The starting design is an antibody Fv modelled against the RING-H2 finger protein ATL54 of cork oak, Quercus suber, or possibly one domain of it. Structures and outcomes alike come from computing and comparing predicted interfaces, and nothing is measured.

Target sequence: MKNQPELEEHNAELPHNHDHQPHAPMPELPQREFHAGEATTDCPVCLEELVEGESLVELPTCLHAFHPACIETWLTRNHASCPVCRLHIELQVDNVV

Starting design: VH: EVQLVQSGAEVKKPGASVKVSCKASGYTFTEYIMYWVRQAPGQGLEWIGEIAPKEGYRNFNEKFKSRATLTVDTSTSTAYLELSSLRSEDTAVYYCARDSLEKYWGQGTLVTVSS VL: DIQMTQSPSSLSASVGDRVTITCKASQNVITFLAWFQQKPGKAPKGLIYSGTSLQSGVPSRFSGSGSGTDFTLTISSLQPEDFATYYCQQTFSTPWTFGQGTKVEIK

Predicted complex (target, then binder):
Amino acid sequence: MKNQPELEEHNAELPHNHDHQPHAPMPELPQREFHAGEATTDCPVCLEELVEGESLVELPTCLHAFHPACIETWLTRNHASCPVCRLHIELQVDNVV
Amino acid sequence: EVQLVQSGAEVKKPGASVKVSCKASGYTFTEYIMYWVRQAPGQGLEWIGEIAPKEGYRNFNEKFKSRATLTVDTSTSTAYLELSSLRSEDTAVYYCARDSLEKYWGQGTLVTVSS
Amino acid sequence: DIQMTQSPSSLSASVGDRVTITCKASQNVITFLAWFQQKPGKAPKGLIYSGTSLQSGVPSRFSGSGSGTDFTLTISSLQPEDFATYYCQQTFSTPWTFGQGTKVEIK
């Protein structure tokens, strides 16, 4: 991924594999609420404590959970992989968003 | 056992291209991003870029973006780096590595660019 | 780009010594840092991932600590086979960047 807000996305494309490079901005991922008693107590990206009732994003394959803003920032910086386990994430997003 | 086995050494002239292969075994090839790193003689390590084998997502170090091509063949679990418009400063050992918690590296491919 | 600075650039130590190598990131990388060992003519070999986790098959004399911007690799009792160059790498933001390396020489 990474696309590439702006920048870099869709610049003067060169003859190969750069043509698609920044993917479109990530769409909103599925969210759920955090409830006290869950095994995970901190967001793995920011290391801040999770608070009862706040929204979390679970990644579709590994089910690791994060604050929405944290995982969105992570994915837009460069990665299609889970910050916790590095499993590749094929997002449902397409470039129509 | 995870293994990444790379193609053999290459000698090229300036202006040519080189294509290095990296065959993966011991894991599901499409589950992890593959990245490429090079090391010039006596120097440190430099990340070139990465590719997700499942859908072809790619991301590059801007330094290489205009000359580097990353591809995969999922039927043979093989990743490829092609670097074009070679210069003498591209002389280096090129490594593939799996983007995973535990890091696994190929054995390296020496590419020598000389007149 | 996040710059990684290792200290020292080289050191000499005796078998049995405790060796520490530090790595400083120019930005907060949280725990997204790995350590590698590279012997002459060989590919890098993973030692530590996620700042502190020992990779399978790596001797327990190796350990990692730290988070944020300051990380340390420790070899608790240096062995003859540990002479090598050690690199840190951040995996928080592309381009992935490496420290310049620390060469450990055995006296």

Numbering runs sequentially along each chain, and residues marked heavy or light are the binder's. The heavy chain lies along the target loop from V84 to E90, with salt bridges from heavy D99 to R86 and from heavy K54 to E90. The light chain covers the target's V45, L47 and P83, along with helix residues W74 and R77.

What does light T91D do in CDR-L3?

Predicted affinity rises. The threonine only grazes the target's W74, H79 and R86, whereas the aspartate rests against R86, forms a salt bridge with it and adds a backbone hydrogen bond as the pose shifts. Pairing with the arginine's positive charge is the likely benefit. This variant becomes the best design so far.

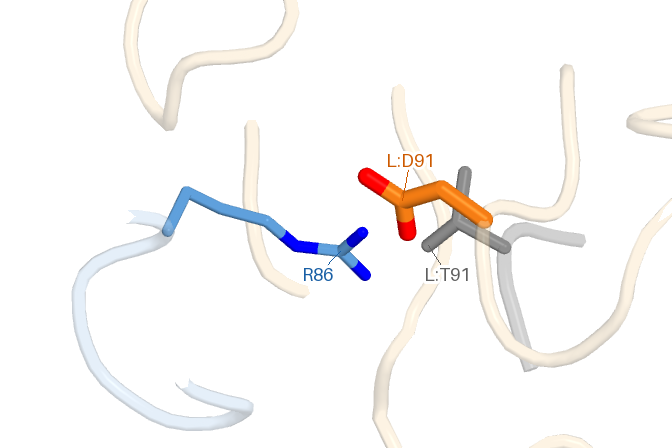
Light T91D beside target R86, with the old side chain in gray, the new one in orange and target residues in blue. Only one of the repeated predictions is pictured each time, with dashes for its possible hydrogen bonds; some don't hold up in repeat predictions, and the text doesn't count them.

What happens when heavy K54G, E55N and S100G come together?

Predicted affinity falls sharply, and the variant is set aside. Before the change, heavy K54 pairs with the target's E90, heavy E55 hydrogen-bonds to H88 and the L91 backbone, and heavy S100 just brushes R86. The variant has no reliable pose. Lost charge pairing and floppier, glycine-containing loops could both contribute, but the substitutions cannot be judged separately.

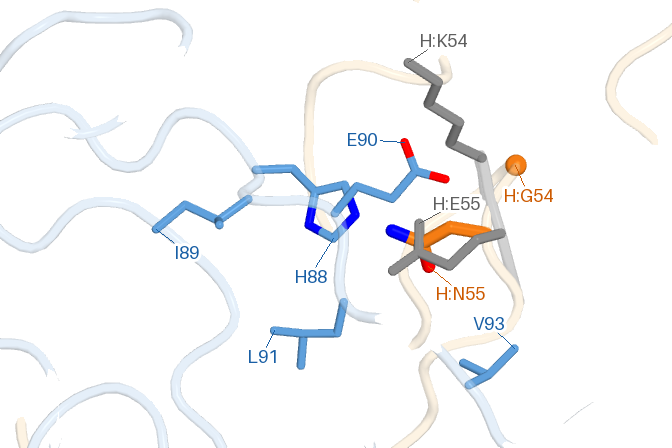
Heavy E55N and K54G near target H88, E90 and L91, with the variant laid onto the earlier pose.

How about heavy E31T and Y32E with light F32L?

The combination is predicted to weaken binding greatly and is not kept. In the best design so far, heavy E31 and Y32 lie against the target's L87, with the tyrosine also on R86, while light F32 covers W74 and P83. Removing both aromatic rings may strip away too much packing, though the variant's placement is too uncertain to tell.

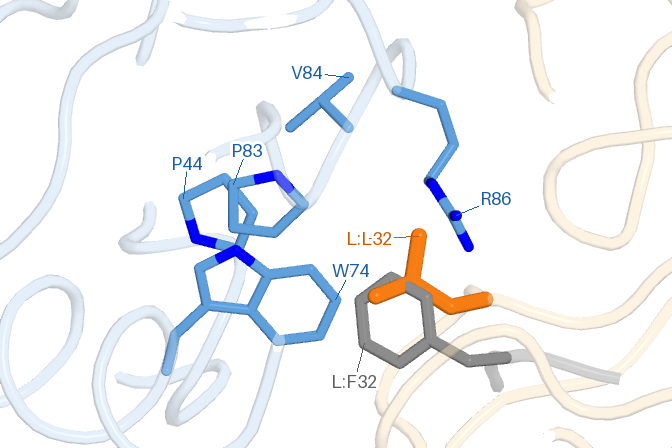
Light F32L near target W74, P83 and V84.

What is the effect of heavy L101P in CDR-H3?

Predicted affinity holds about steady, so leucine stays. Proline keeps the leucine's contacts with the target's C85 and R86 but gives up V84. Heavy I33 also leaves H88, and heavy E55 loses its hydrogen bond to the L91 backbone. These lost contacts appear individually dispensable.

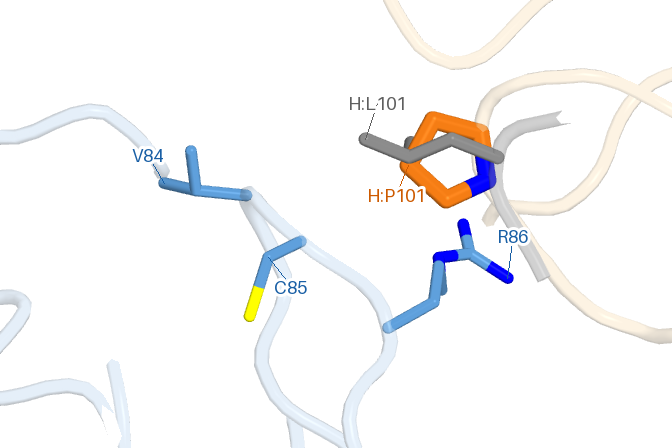
Heavy L101P beside target V84, C85 and R86.

What comes of light T31H in CDR-L1?

Predicted binding is essentially unchanged, and the substitution is not adopted. The threonine has no stable contact, while the histidine, in a shifted pose, touches the target's L47 and hydrogen-bonds to the P44 backbone. Meanwhile heavy Y57 trades L91 for V93. The contacts do not explain why the added bond brings no gain.

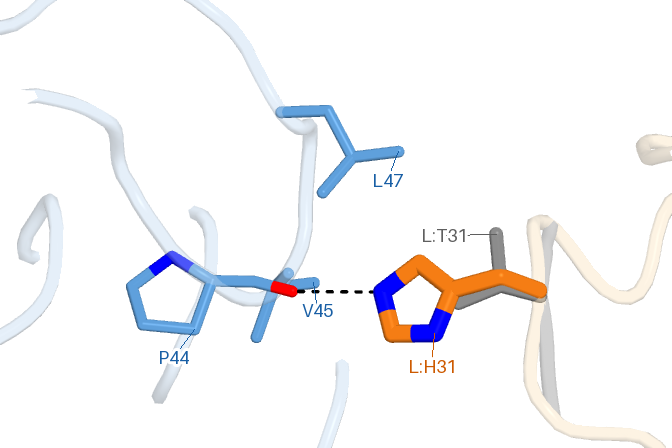
Light T31H near target P44, V45 and L47, with the old binder laid onto the new pose.

How does heavy E55F fare in CDR-H2?

It is predicted to weaken binding, so glutamate remains. Phenylalanine removes a negative charge near the target's E90 and lies against H88 and E90, but cannot make the glutamate's hydrogen bonds to H88 and the L91 backbone. The pose shifts, and heavy I33 and K54 lose their packing on H88 and E90, respectively. Polar bonding probably matters more here than relief from charge repulsion.

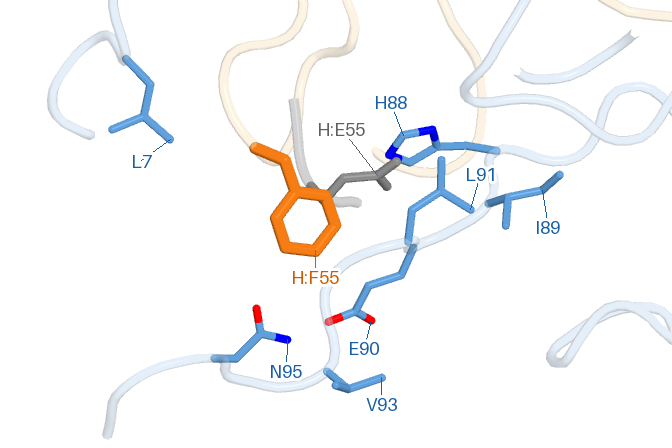
Heavy E55F near target H88, E90 and L91.

What does heavy E31D change in CDR-H1?

Predicted affinity stays level, and glutamate is retained. Despite a shift in pose, both residues touch the target's L87 and form a backbone-to-backbone hydrogen bond with H88. That bond uses no side-chain atoms, which may be why the shorter residue serves equally well.

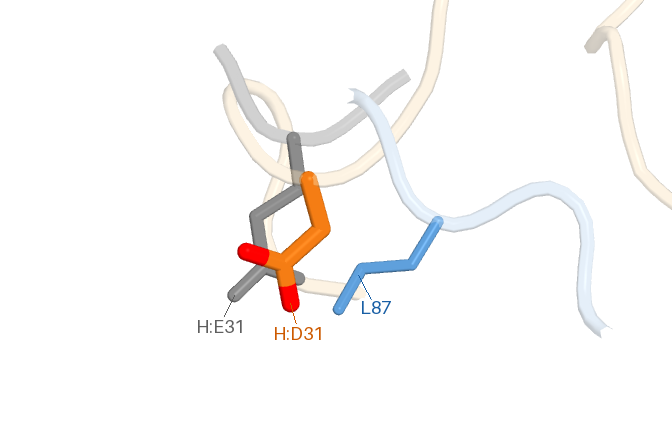
Heavy E31D next to target L87.

What follows from combining light F32L, D91S and T94V?

Predicted affinity falls, and the variant is dropped. Light L32 keeps the target's W74 but loses P83, light S91 gives up the salt bridge to R86, and light V94 lacks the threonine's hydrogen bond to the R77 backbone. Light F92 also comes off W74. Losing the salt bridge is a plausible cause, given the result for light T91D, but the other substitutions may share the cost.

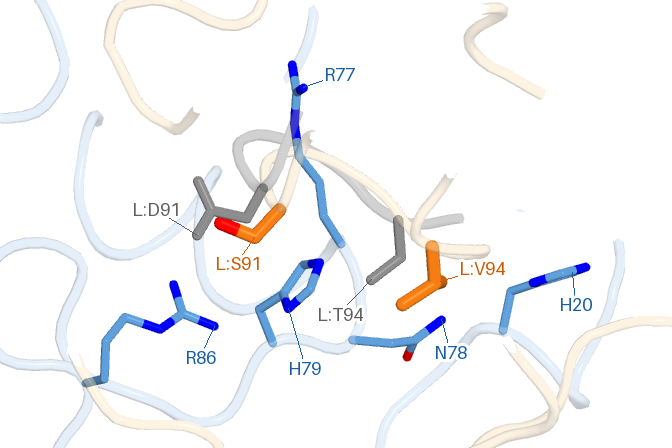
Light T94V and D91S near target R77, N78, H79 and R86.

What about heavy G56P with light I30V and F32H?

Predicted affinity falls steeply, and none of them is carried forward. Beforehand, heavy G56 skims the target's V93, light I30 sits on V45 and L47, and light F32 sits on W74 and P83. No dependable pose emerges afterward. Proline might distort CDR-H2, and the light substitutions might thin a hydrophobic patch, but their effects are not separated.

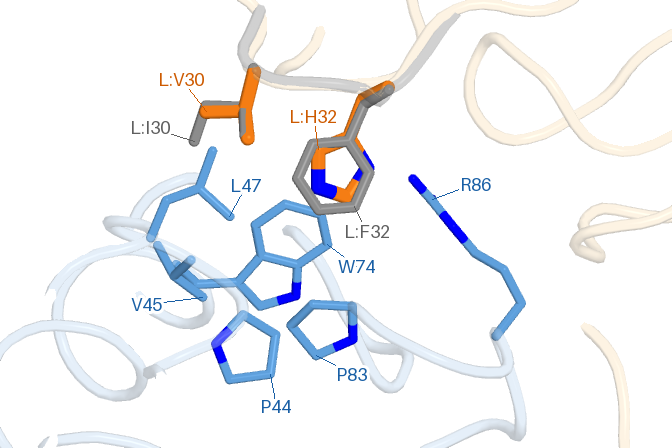
Light F32H and I30V near target V45, L47, W74 and P83, with the variant laid onto the earlier pose.

How does the design respond to heavy L101F?

This substitution is predicted to weaken binding and is left behind. In a shifted pose, phenylalanine touches only the target's V84, losing C85 and R86. The hydrogen bonds from heavy E55 to the L91 backbone and from light T94 to the R77 backbone also disappear. Since both leucine and proline reach C85 and R86, the ring may be too bulky to settle there.

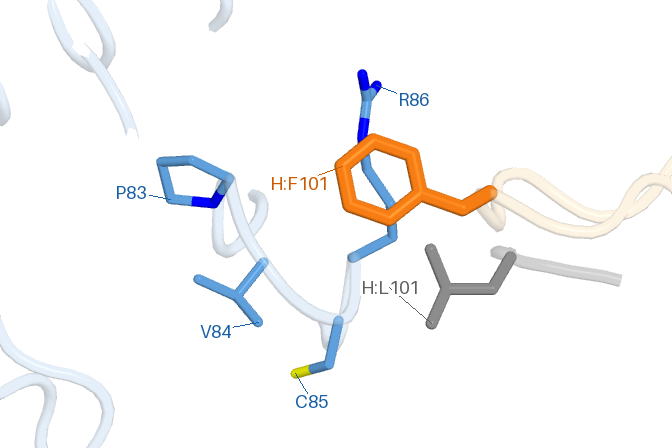
Heavy L101F beside target V84, C85 and R86.

What does light F92L bring to CDR-L3?

Predicted affinity falls, so phenylalanine stays. Leucine still touches the target's W74, but the position's backbone hydrogen bond moves from H79 to N78, and light T94 loses its bond to the R77 backbone. A broad aromatic face probably seats this loop against the helix better than a branched chain does.

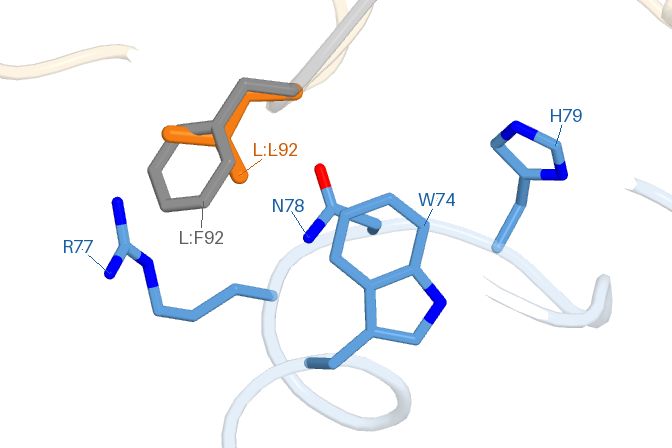
Light F92L near target W74, R77, N78 and H79.

What happens with light W96N, further along the same loop?

Predicted affinity hardly moves, and tryptophan is kept. Its ring rests on the target's H79, which asparagine scarcely reaches in the shifted pose. That packing seems to contribute little in this design.

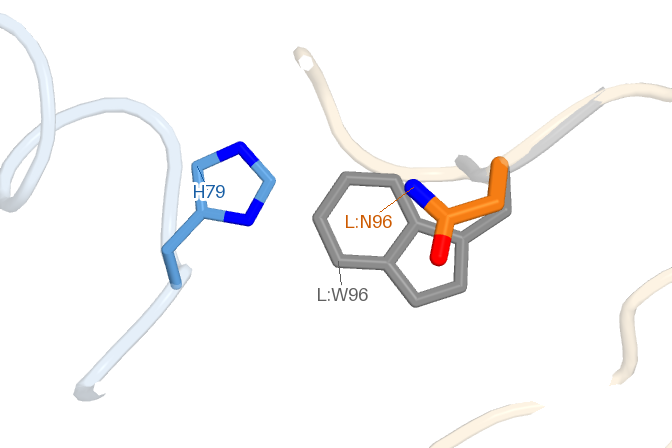
Light W96N near target H79, with the old binder laid onto the new pose.

How do heavy E31R, Y32R and E55D work together?

They leave predicted binding about the same and are not adopted. Heavy R31 preserves the contacts with the target's L87 and the H88 backbone. Heavy R32 keeps L87 and exchanges packing on R86 for a hydrogen bond to the C85 backbone. Heavy D55 still hydrogen-bonds to H88 but no longer reaches E90 or L91. The pose shifts, and gains and losses may cancel. Unlike heavy E55F, this variant keeps the bond to H88, which hints that it is the useful one.

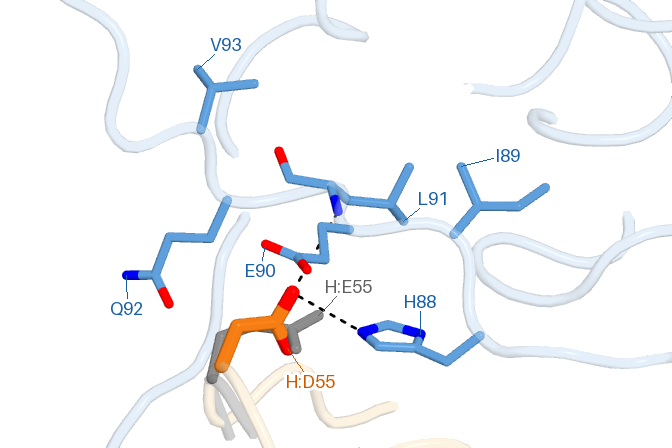
Heavy E55D near target H88, E90 and L91.

What is the result of heavy I33Y and R58T with light T94L?

Together they are predicted to strengthen binding, giving a new best design so far. Heavy Y33 keeps the isoleucine's contacts with the target's A80 and H88, adds H79 and hydrogen-bonds to the A80 backbone. Light L94 holds the R77 backbone through its own backbone and gains packing on N78 and H79. Heavy position 58 has no lasting contact before or after. The pose shifts, taking heavy E55 away from the like-charged E90. Fuller coverage around H79 may explain the gain, though no single substitution can be credited.

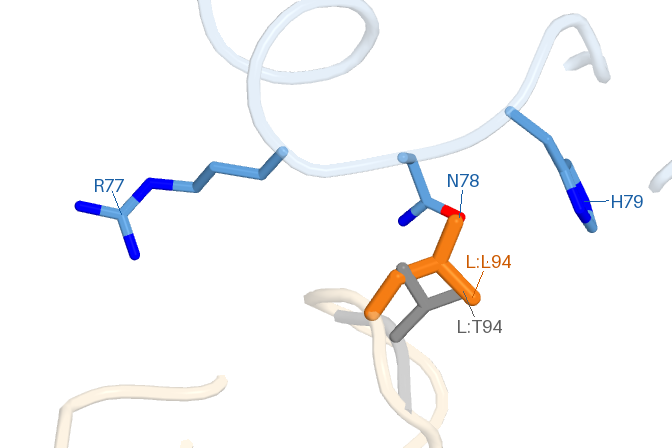
Light T94L beside target R77, N78 and H79.

What does light F92W do in CDR-L3?

Predicted affinity rises, and the substitution is kept. Tryptophan preserves the phenylalanine's contacts with the target's W74 and R77 and its backbone hydrogen bond to N78, while extending to P15, V45 and T73. Light W96 gains a hydrogen bond to N78, although light L94 leaves H79. The order of leucine, phenylalanine and tryptophan suggests that this site rewards a large aromatic surface.

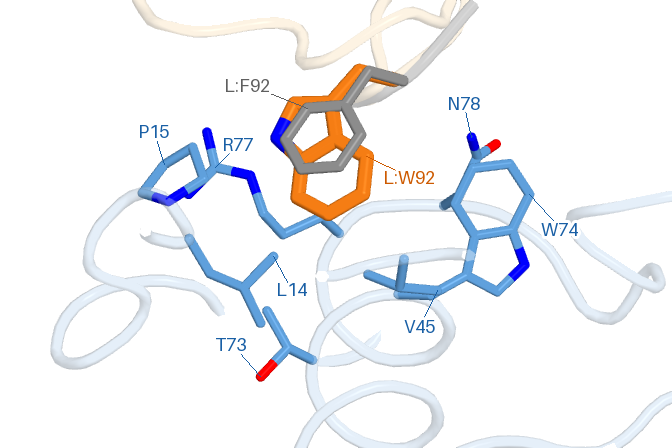
Light F92W among target P15, V45, T73, W74 and R77, with the old binder laid onto the new pose.

The best design overall carries heavy I33Y and R58T with light T91D, F92W and T94L. It is predicted to bind far more strongly than the starting design, with moderate confidence in the modelled interface.

Final design: VH: EVQLVQSGAEVKKPGASVKVSCKASGYTFTEYYMYWVRQAPGQGLEWIGEIAPKEGYTNFNEKFKSRATLTVDTSTSTAYLELSSLRSEDTAVYYCARDSLEKYWGQGTLVTVSS VL: DIQMTQSPSSLSASVGDRVTITCKASQNVITFLAWFQQKPGKAPKGLIYSGTSLQSGVPSRFSGSGSGTDFTLTISSLQPEDFATYYCQQDWSLPWTFGQGTKVEIK

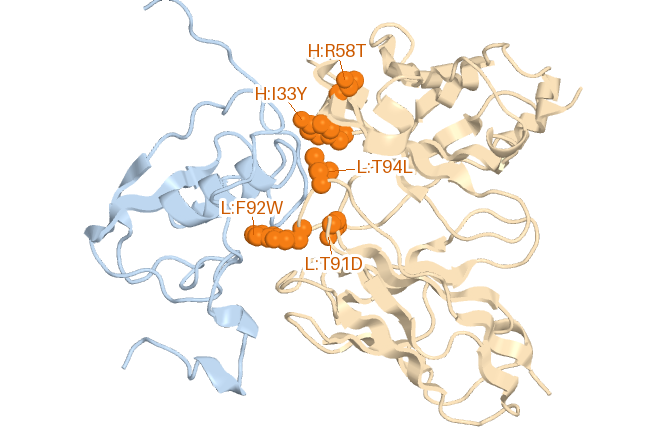
The final complex, with the target in pale blue, the binder in pale orange and side chains that differ from the start as orange spheres.

What does this target want from a binder?

The predictions most clearly favor an aspartate at light 91, joining heavy D99 in pairing with the target's R86, and a large aromatic at light 92 against W74 and R77. They also favor a hydrogen-bonding side chain at heavy 55 for H88 and a modestly sized nonpolar one at heavy 101 for C85 and R86. Tyrosine at heavy 33 and leucine at light 94, around the stretch from R77 to A80, are supported only as part of a group. Heavy 31 and light 31 appear tolerant, as does light 96 in the earlier design where it is tested.

The predictions argue against phenylalanine at heavy 55 or 101 and against leucine at light 92. Light F32 and the salt bridge from heavy K54 to E90 are best left in place, since every variant that replaces either has lower predicted affinity, although each of those carries other substitutions too.